Nanobody substitutions against a dihydrodipicolinate reductase

The starting design is a 121-residue nanobody directed at dihydrodipicolinate reductase from Rhodobacterales, whose sequence here may represent a single domain. All structures and effects come from computation rather than experiment.

Target sequence: MCPKTNRFPPTVNAMSVPMALVLVMSLATPCWAQGTQNIRTRDEFLALVEGARLSTLGMVMRIRGDGSITGRAFGTPLRGTWDWSDTYFCSALRFGGRNHARNCQTVMVISHTLRMTEDEGRGLFTDFWLRR

Starting nanobody: QVQLVESGGGLVQAGDSLRLSCAASGLTFSKSRMGWFRQAPGREREFVASIVLSDGATYGTDSVKGRFAISRDNAKNTMYLQMNSLKPEDTAVYYCAAALIGATIPAFRYWGQGTQVTVSS

Modelled complex:
């Protein structure tokens, strides 16, 4: 499926290949760009999440540049803090009257989601949609 | 190994009541939350209600507030969703789900196969 033959026609203005179809083929099948992108720096992370709502089933949160997290989980307010350490997003959340210990997570973009994997990439993962 | 099995779905008329059950096995009672989600055709799966199994604390989405009630019977390892005053917009596949309270991110990670609820006008 991935186009191992990424040949572009010699002329993009060829009348037998509509410009929209050529652009769609270039945009629709960027196999390697569809895959994943590891987020390894704080600045890369903030470029993705600042101003966005991160949502998963039953949970929504906002991650702010000041190190704060706010949101809701399962009908209950959610709050937390985060920092960036080495190549990890490290967060500590509170909801439902419980504190959840700081855990450092790998961050990866997969298509339209942000995957956070606990225990520095060795643990369980959660996929978040980014919505503005 | 956590297993969740829903039952009690069916076809009902608007205004009717229906009770869904979710039998659970393999859960550590004191460390688990259970919940109901639903998915209507062409829509994203959405949260309906949840319950912390140890203390019975419940939470529900606004659209079902006052009409649906979640409960559990720990002796039977079963969670329930009592659905009253059903409306056509409640038509969906209803999923039982479970989450560990101690997880850093409290996402639901165990899922049943779903039970269909259809509400005709």
């Amino acid at each position: 499926m991935c186009p191992k033959t990424n040949r572009f026609p010699p002329t993009v203005n060829a009348m037998s290949v509509p410009m929209a179809l050529v652009l769609v083929m270039s945009l629709a099948t960027p196999c390697w760009a569809q895959g994943t992108q590891n987020i390894r720096t704080r600045d890369e992370f903030l470029a993705l999440v600042e101003g966005a709502r991160l949502s998963t089933l039953g949970m929504v949160m906002r991650i702010r540049g000041d190190g704060s997290i706010t949101g809701r989980a399962f009908g209950t307010p959610l709050r937390g803090t985060w920092d960036w350490s080495d190549t990890y997003f490290c967060s500590a959340l509170r909801f439902g009257g419980r504190n959840h210990a700081r855990n450092c997570q790998t961050v990866m973009v997969i298509s339209h989601t942000l995957r956070m994997t606990e225990d520095e990439g060795r643990g369980l993962f959660t996929d978040f949609w980014l919505r503005r | 190994q956590v297993q969740l099995v829903e039952s009690g779905g069916g076809l009902v008329q608007a205004g009717d009541s229906l009770r869904l059950s979710c039998a659970a096995s393999g859960l550590t009672f004191s460390k688990s939350r259970m919940g109901w989600f639903r998915q209507a055709p062409g829509r994203e799966r959405e949260f309906v209600a949840s319950i912390v199994l140890s203390d019975g604390a419940t939470y529900g989405t606004d659209s079902v507030k006052g009409r649906f009630a979640i409960s559990r019977d720990n002796a039977k390892n079963t969670m329930y969703l009592q659905m009253n005053s059903l409306k056509p917009e409640d038509t969906a596949v209803y999923y039982c789900a479970a989450a560990l309270i101690g997880a850093t991110i409290p996402a639901f990670r165990y899922w049943g196969q779903g039970t269909q609820v259809t509400v005709s006008s």

Residues are numbered sequentially along each chain, not by an antibody scheme. The binder's CDR3 lies against the target's strands and adjoining loops: I105 and P106 meet a largely hydrophobic patch around target M59, F108 rests on target F74, and R109 reaches target E118. Binder R33 in CDR1 and framework F47 also touch F74, while framework F37, R45 and W111 gather around target L57. Each variant is made from, and compared with, the best design so far, called the template.

1. Problem: Binder R109 forms a salt bridge with target E118, packs against L124, and hydrogen bonds to T126 and the F125 backbone. What follows from R to E at position 109? Solution: The substitution is predicted to impair binding greatly, and the template stays. No reliable pose emerges. The new carboxylate probably repels target E118.

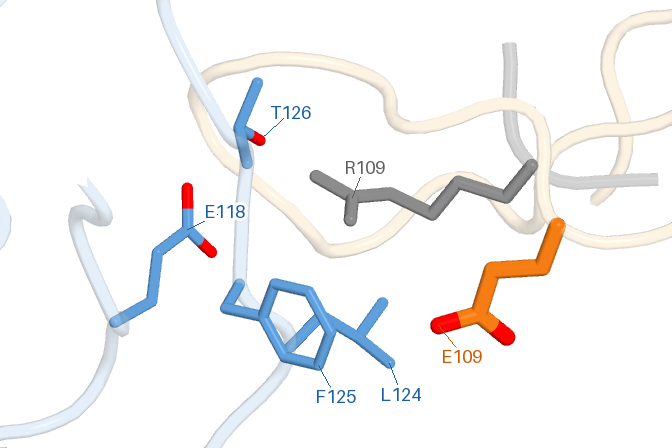
R to E at position 109 with target E118, L124, F125 and T126, showing the old side chain in gray, the new in orange and the target's residues in blue. Dashes in these pictures mark polar contacts in a single prediction; the text goes by what most predictions agree on, which may be fewer bonds.

2. Problem: Binder S54, in CDR2, has no lasting contact with the target. What does S to N at position 54 do? Solution: It is predicted to be tolerated, without displacing the template. Asparagine finds no steady partner either, which likely explains the lack of effect.

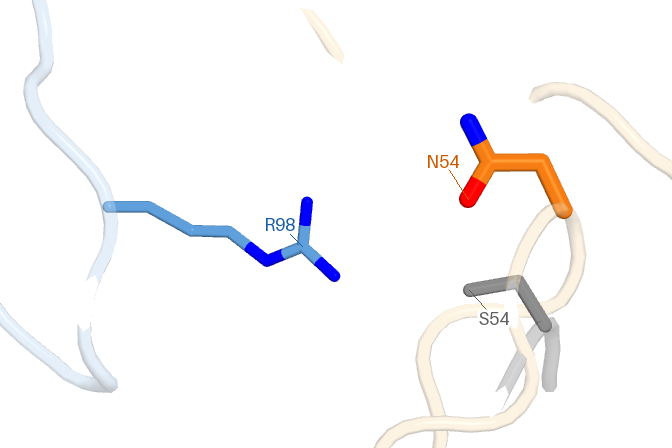
S to N at position 54, with target R98.

3. Problem: Binder P106 nestles against target M59, F74 and F95. How does P to T at position 106 fare? Solution: The modelled interaction is essentially unchanged, so the template is kept. Threonine retains only F74, and binder I105 loses target M59. New packing of binder L100 on target L124 and binder A103 on target N103 may compensate.

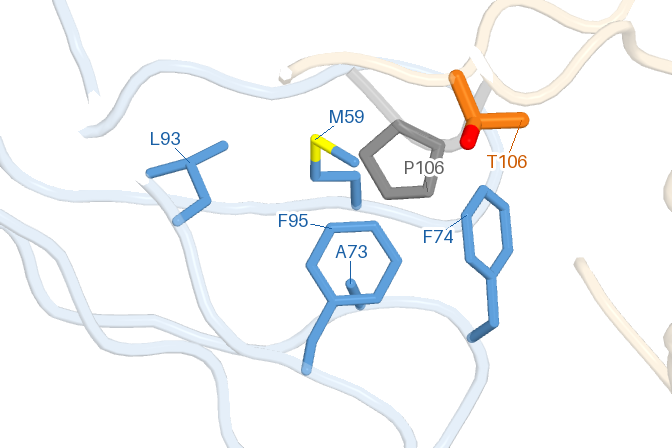
P to T at position 106, with target M59, A73, F74, L93 and F95.

4. Problem: Binder S54 still lacks a partner. What is the effect of S to E at position 54? Solution: The predicted effect is neutral, and the template stands. Glutamate also makes no steady contact, so its charge apparently goes unused. Binder F47 slips off target G58.

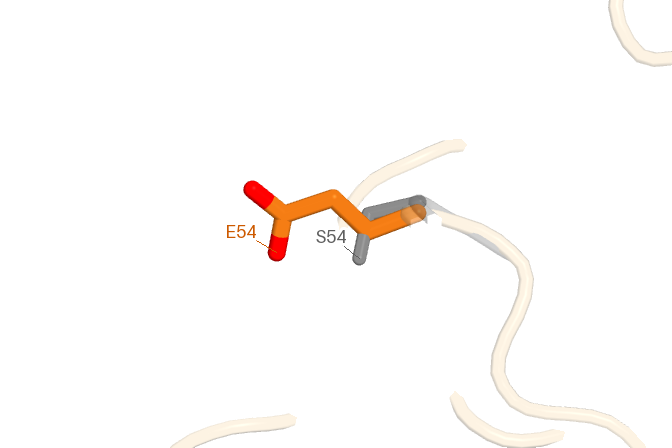
S to E at position 54, with the old binder overlaid on the new pose and no target residue near enough to draw.

5. Problem: Binder A103, in CDR3, grazes target H100, while R109 pairs with target E118. What happens with A to R at position 103 plus R to I at position 109? Solution: The pair is predicted to be tolerated but is not adopted. I109 keeps only the packing on target L124. R103 takes over the E118 salt bridge and the T126 hydrogen bond, touches L124, and bonds through its backbone to H100. One arginine seems to stand in for the other.

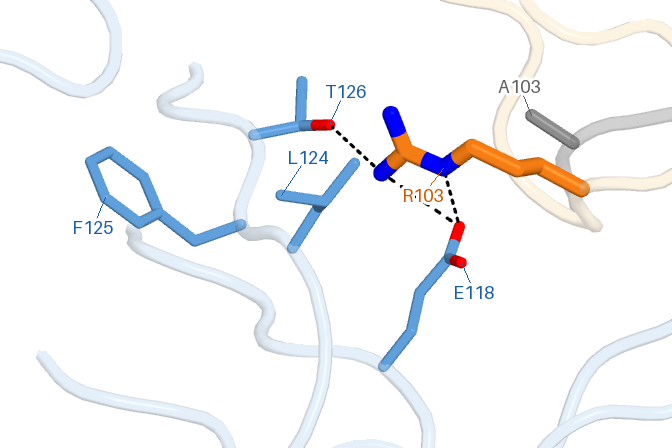
A to R at position 103, with target E118, L124, F125 and T126.

6. Problem: Binder R109 both packs on target L124 and makes polar bonds nearby. What comes of R to L at position 109? Solution: The modelled interaction gets weaker, and the template remains. The pose is uncertain, but leucine cannot make arginine's side-chain hydrogen bonds, and no second substitution supplies them.

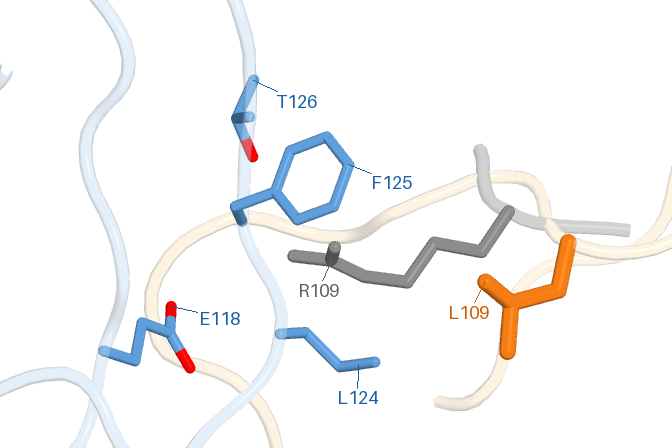
R to L at position 109, with target E118, L124, F125 and T126.

7. Problem: Binder S50, in CDR2, only brushes target F74. What does S to D at position 50 bring? Solution: Predicted binding stays about level, leaving the template in place. D50 forms a salt bridge with target R98, but the pose shifts. Binder F37 moves from target L57 to F74, and binder F47 trades its packing on G58 and F74 for F95 and a backbone hydrogen bond with F74. The rearrangement may cancel the gain.

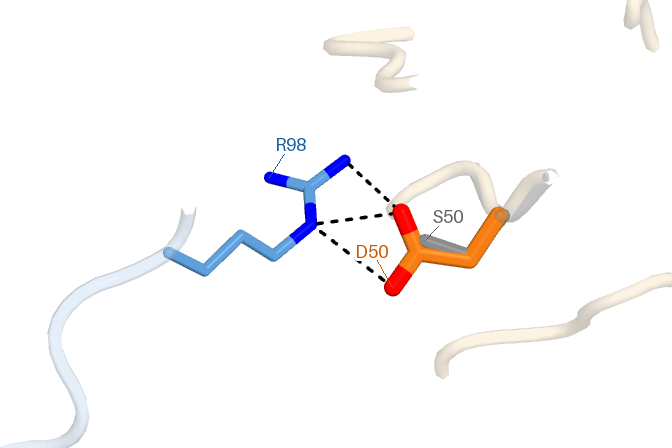
S to D at position 50, with target R98 and the old binder overlaid on the new pose.

8. Problem: Binder A103 lies at the edge of target H100, and R109 spans target E118 and L124 to T126. How does A to S at position 103 fare with R to H at position 109? Solution: Together they are predicted to make little difference, and the template is retained. H109 keeps the L124 packing and T126 hydrogen bond, while S103 hydrogen bonds to E118 and, through its backbone, to H100. These bonds plausibly offset the lost salt bridge.

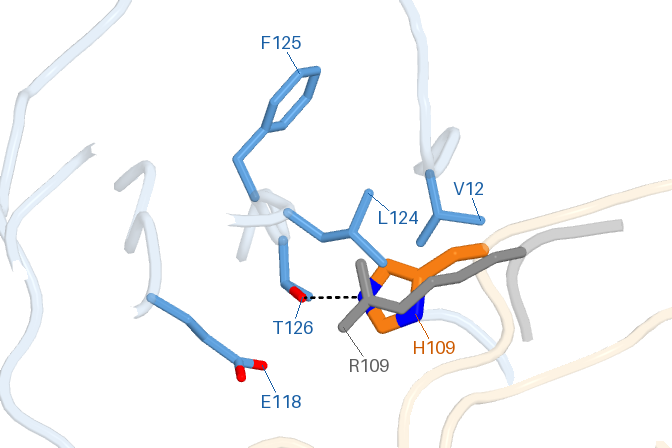
R to H at position 109, with target V12, E118, L124, F125 and T126.

9. Problem: Binder P106 sits among target M59, F74 and F95. What results from P to F at position 106? Solution: This is predicted to destabilize the complex and is dropped. F106 touches both target phenylalanines, but it and binder I105 lose M59. Threonine lost those M59 contacts without penalty, so the ring's bulk is the likelier cause.

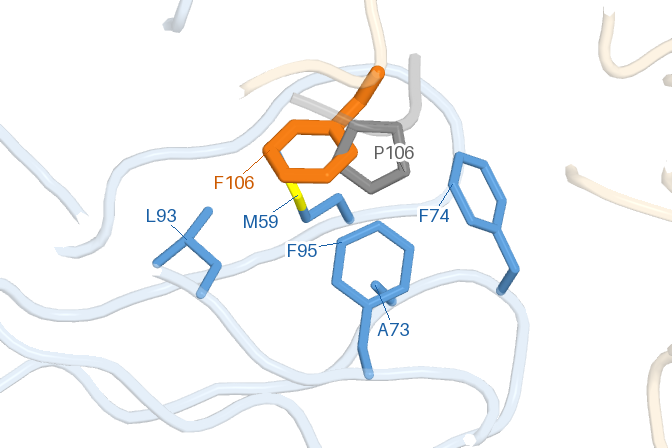
P to F at position 106, with target M59, A73, F74, L93 and F95.

10. Problem: Binder F108 rests on target F74. What does F to R at position 108 do? Solution: It is predicted to be severely damaging, so the template holds. The complex has no dependable pose. A flexible, charged side chain is probably a poor replacement for a nonpolar ring here.

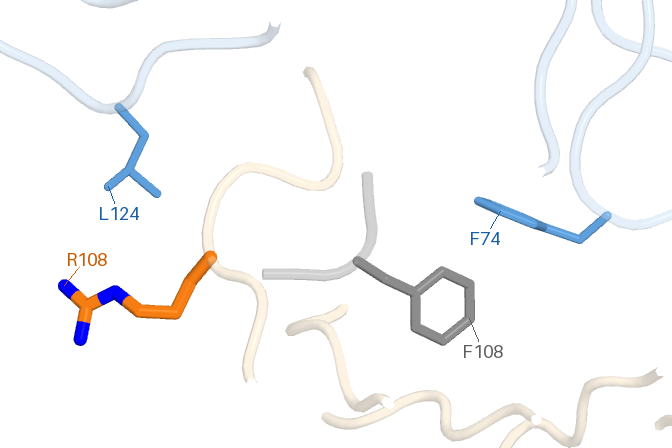
F to R at position 108, with target F74 and L124 and the variant overlaid on the earlier design's pose.

11. Problem: Binder R109 extends to target E118, L124, F125 and T126. What is the effect of R to S at position 109? Solution: The predicted effect is negative, and the variant is set aside. Serine merely skims L124 and F125. Although polar, it appears too short to make the hydrogen bonds.

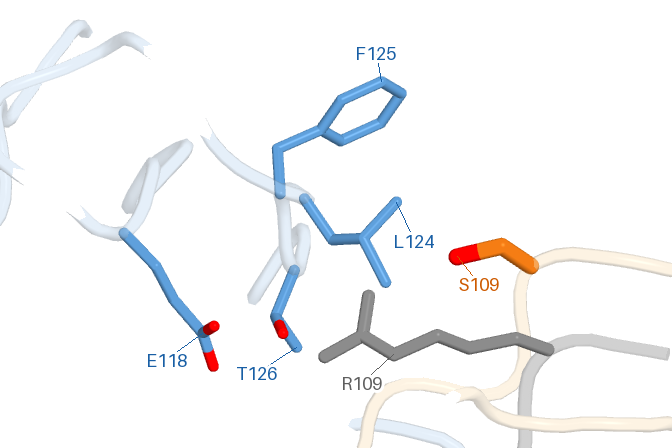
R to S at position 109, with target E118, L124, F125 and T126.

12. Problem: Binder F108 pairs its ring with target F74. What follows from F to Y at position 108? Solution: The substitution is predicted to impair binding and is not kept. Tyrosine still packs on F74, so the contacts do not explain the loss. Its hydroxyl may be poorly accommodated.

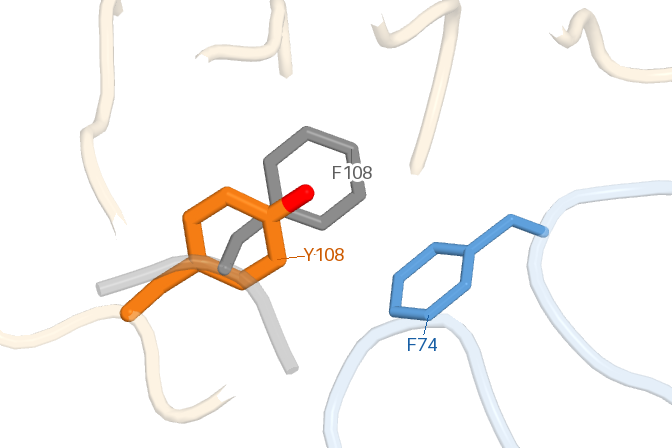
F to Y at position 108, with target F74.

13. Problem: Binder R109 lays its long side chain against target L124 and bonds to E118, F125 and T126. How does R to M at position 109 fare? Solution: The modelled interaction weakens, and the template is unchanged. No pose can be trusted. Methionine offers length without hydrogen bond donors, suggesting that reach alone is insufficient.

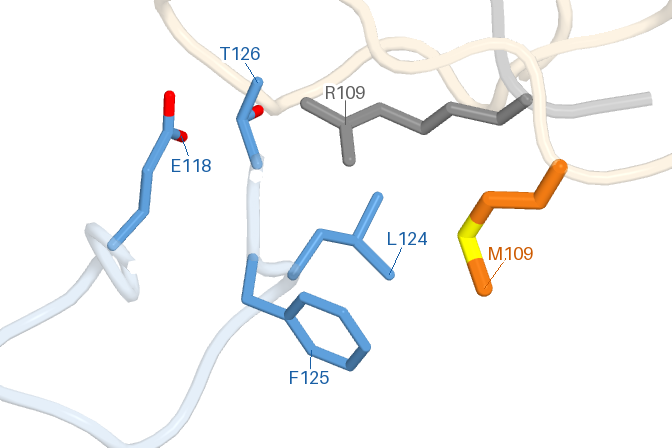
R to M at position 109, with target E118, L124, F125 and T126.

14. Problem: Binder Y59, in CDR2, packs on target T76, and R109 holds its salt bridge with target E118. What comes of Y to N at position 59 with R to H at position 109? Solution: The pair is predicted to improve binding and becomes the template. N59 hydrogen bonds to T76. H109 gives up the salt bridge but preserves the L124 packing and the bonds to F125 and T126. Binder F37 gains target F74, while P106 moves from F74 to L78. Well-matched neutral hydrogen bonds may account for the gain, though neither substitution is tested alone.

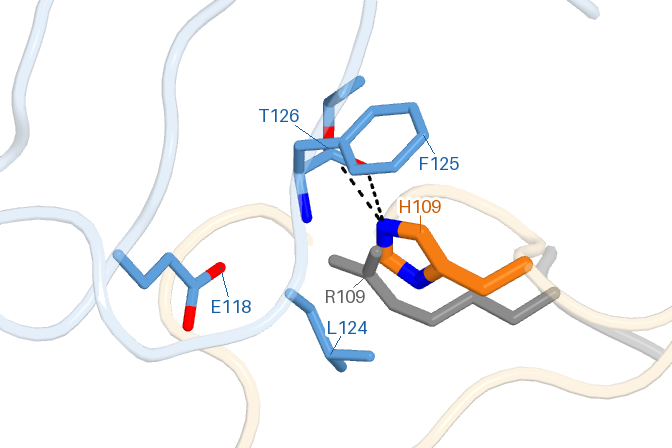
R to H at position 109, with target E118, L124, F125 and T126.

15. Problem: In this template, binder D55 in CDR2 forms a salt bridge with target R98. Binder T104 packs on target N103 and E118, bonding to E118 through both backbone and side chain. What happens with D to G at position 55 plus T to V at position 104? Solution: The combination is predicted to be damaging and is discarded. G55 has no steady contact, and V104 keeps the packing and backbone bond but not the side-chain bond. Binder N59 also loses target T76, and binder I101 loses R98. The missing salt bridge is a plausible cause, but the two effects cannot be separated.

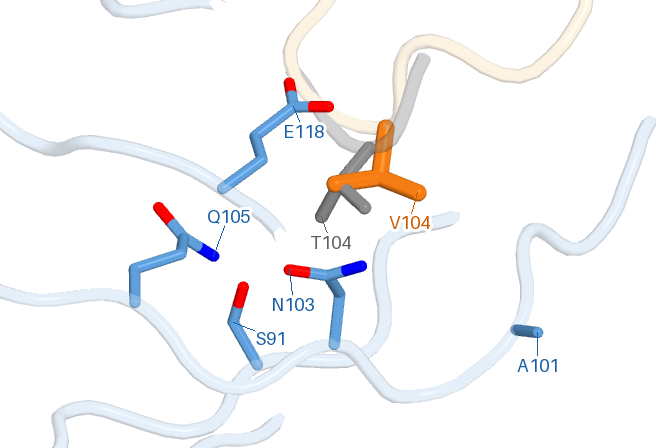
T to V at position 104, with target S91, A101, N103, Q105 and E118.

16. Problem: Binder V52, in CDR2, makes only glancing contact with target R98. What does V to D at position 52 do? Solution: It is predicted to stabilize the complex and joins the template. D52 forms a salt bridge with R98, and binder S54 now hydrogen bonds to the same arginine. Surrounding this positive charge with oxygen atoms likely explains the gain.

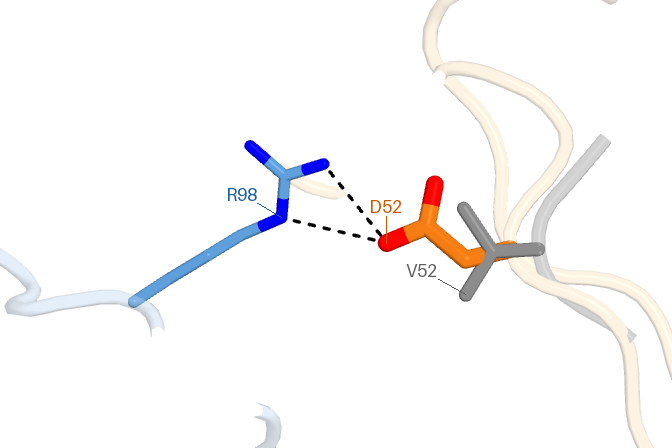
V to D at position 52, with target R98.

17. Problem: Binder T104 now packs on target N103 and E118 and bonds to E118 through its backbone only. What results from T to A at position 104? Solution: The predicted effect is positive, and the substitution is carried forward. Alanine retains these contacts, although binder I105 loses target M116 and F128. No added contact explains the gain, and the smaller side chain may simply fit more easily.

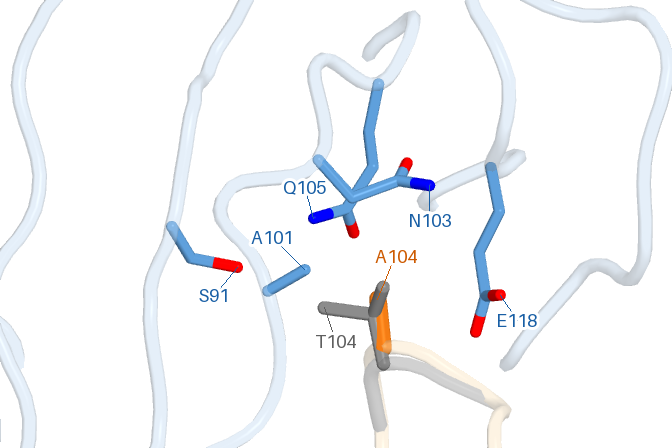
T to A at position 104, with target S91, A101, N103, Q105 and E118.

The best design carries V to D at position 52, Y to N at position 59, T to A at position 104 and R to H at position 109. It is predicted to bind far better than the starting design, with a confidently modelled interface.

Final nanobody: QVQLVESGGGLVQAGDSLRLSCAASGLTFSKSRMGWFRQAPGREREFVASIDLSDGATNGTDSVKGRFAISRDNAKNTMYLQMNSLKPEDTAVYYCAAALIGAAIPAFHYWGQGTQVTVSS

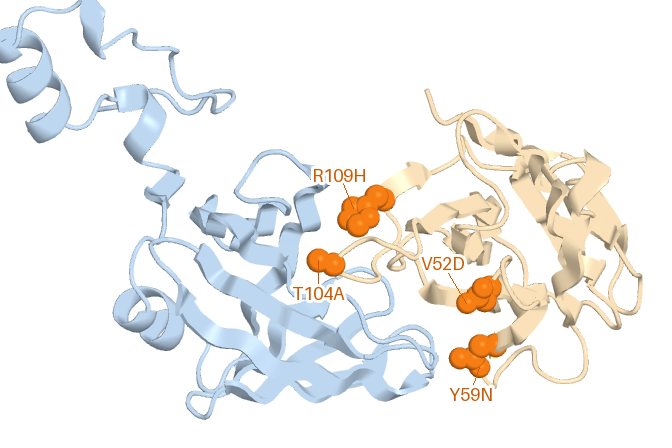
The whole final complex, with the target in pale blue, the binder in pale orange and the side chains that differ from the start as orange spheres.

The predictions favor a hydrophobic core with well-placed polar contacts around it. Binder F108 and framework F37 and F47 cover target F74, I105 and P106 cover target M59, and F37, R45 and W111 meet target L57. Position 108 is best left as phenylalanine, since both tyrosine and arginine are disfavored. Position 106 accepts proline or threonine, but the bulkier phenylalanine is best avoided.

Around target R98, the models favor aspartates at binder positions 52 and 55, supported by S54, whereas an acid at 50 or 54 brings no net gain in the starting design. Near target E118, they favor a small alanine at 104 and backbone hydrogen bonds from 104 and 105. Position 109 is best served by a side chain that packs on target L124 and hydrogen bonds to F125 and T126: arginine, or histidine in the pairings tried, most favorably with N59 bonding to target T76. Isoleucine at 109 is tolerated alongside arginine at 103, but leucine, methionine or serine alone is predicted to weaken binding, and glutamate most of all.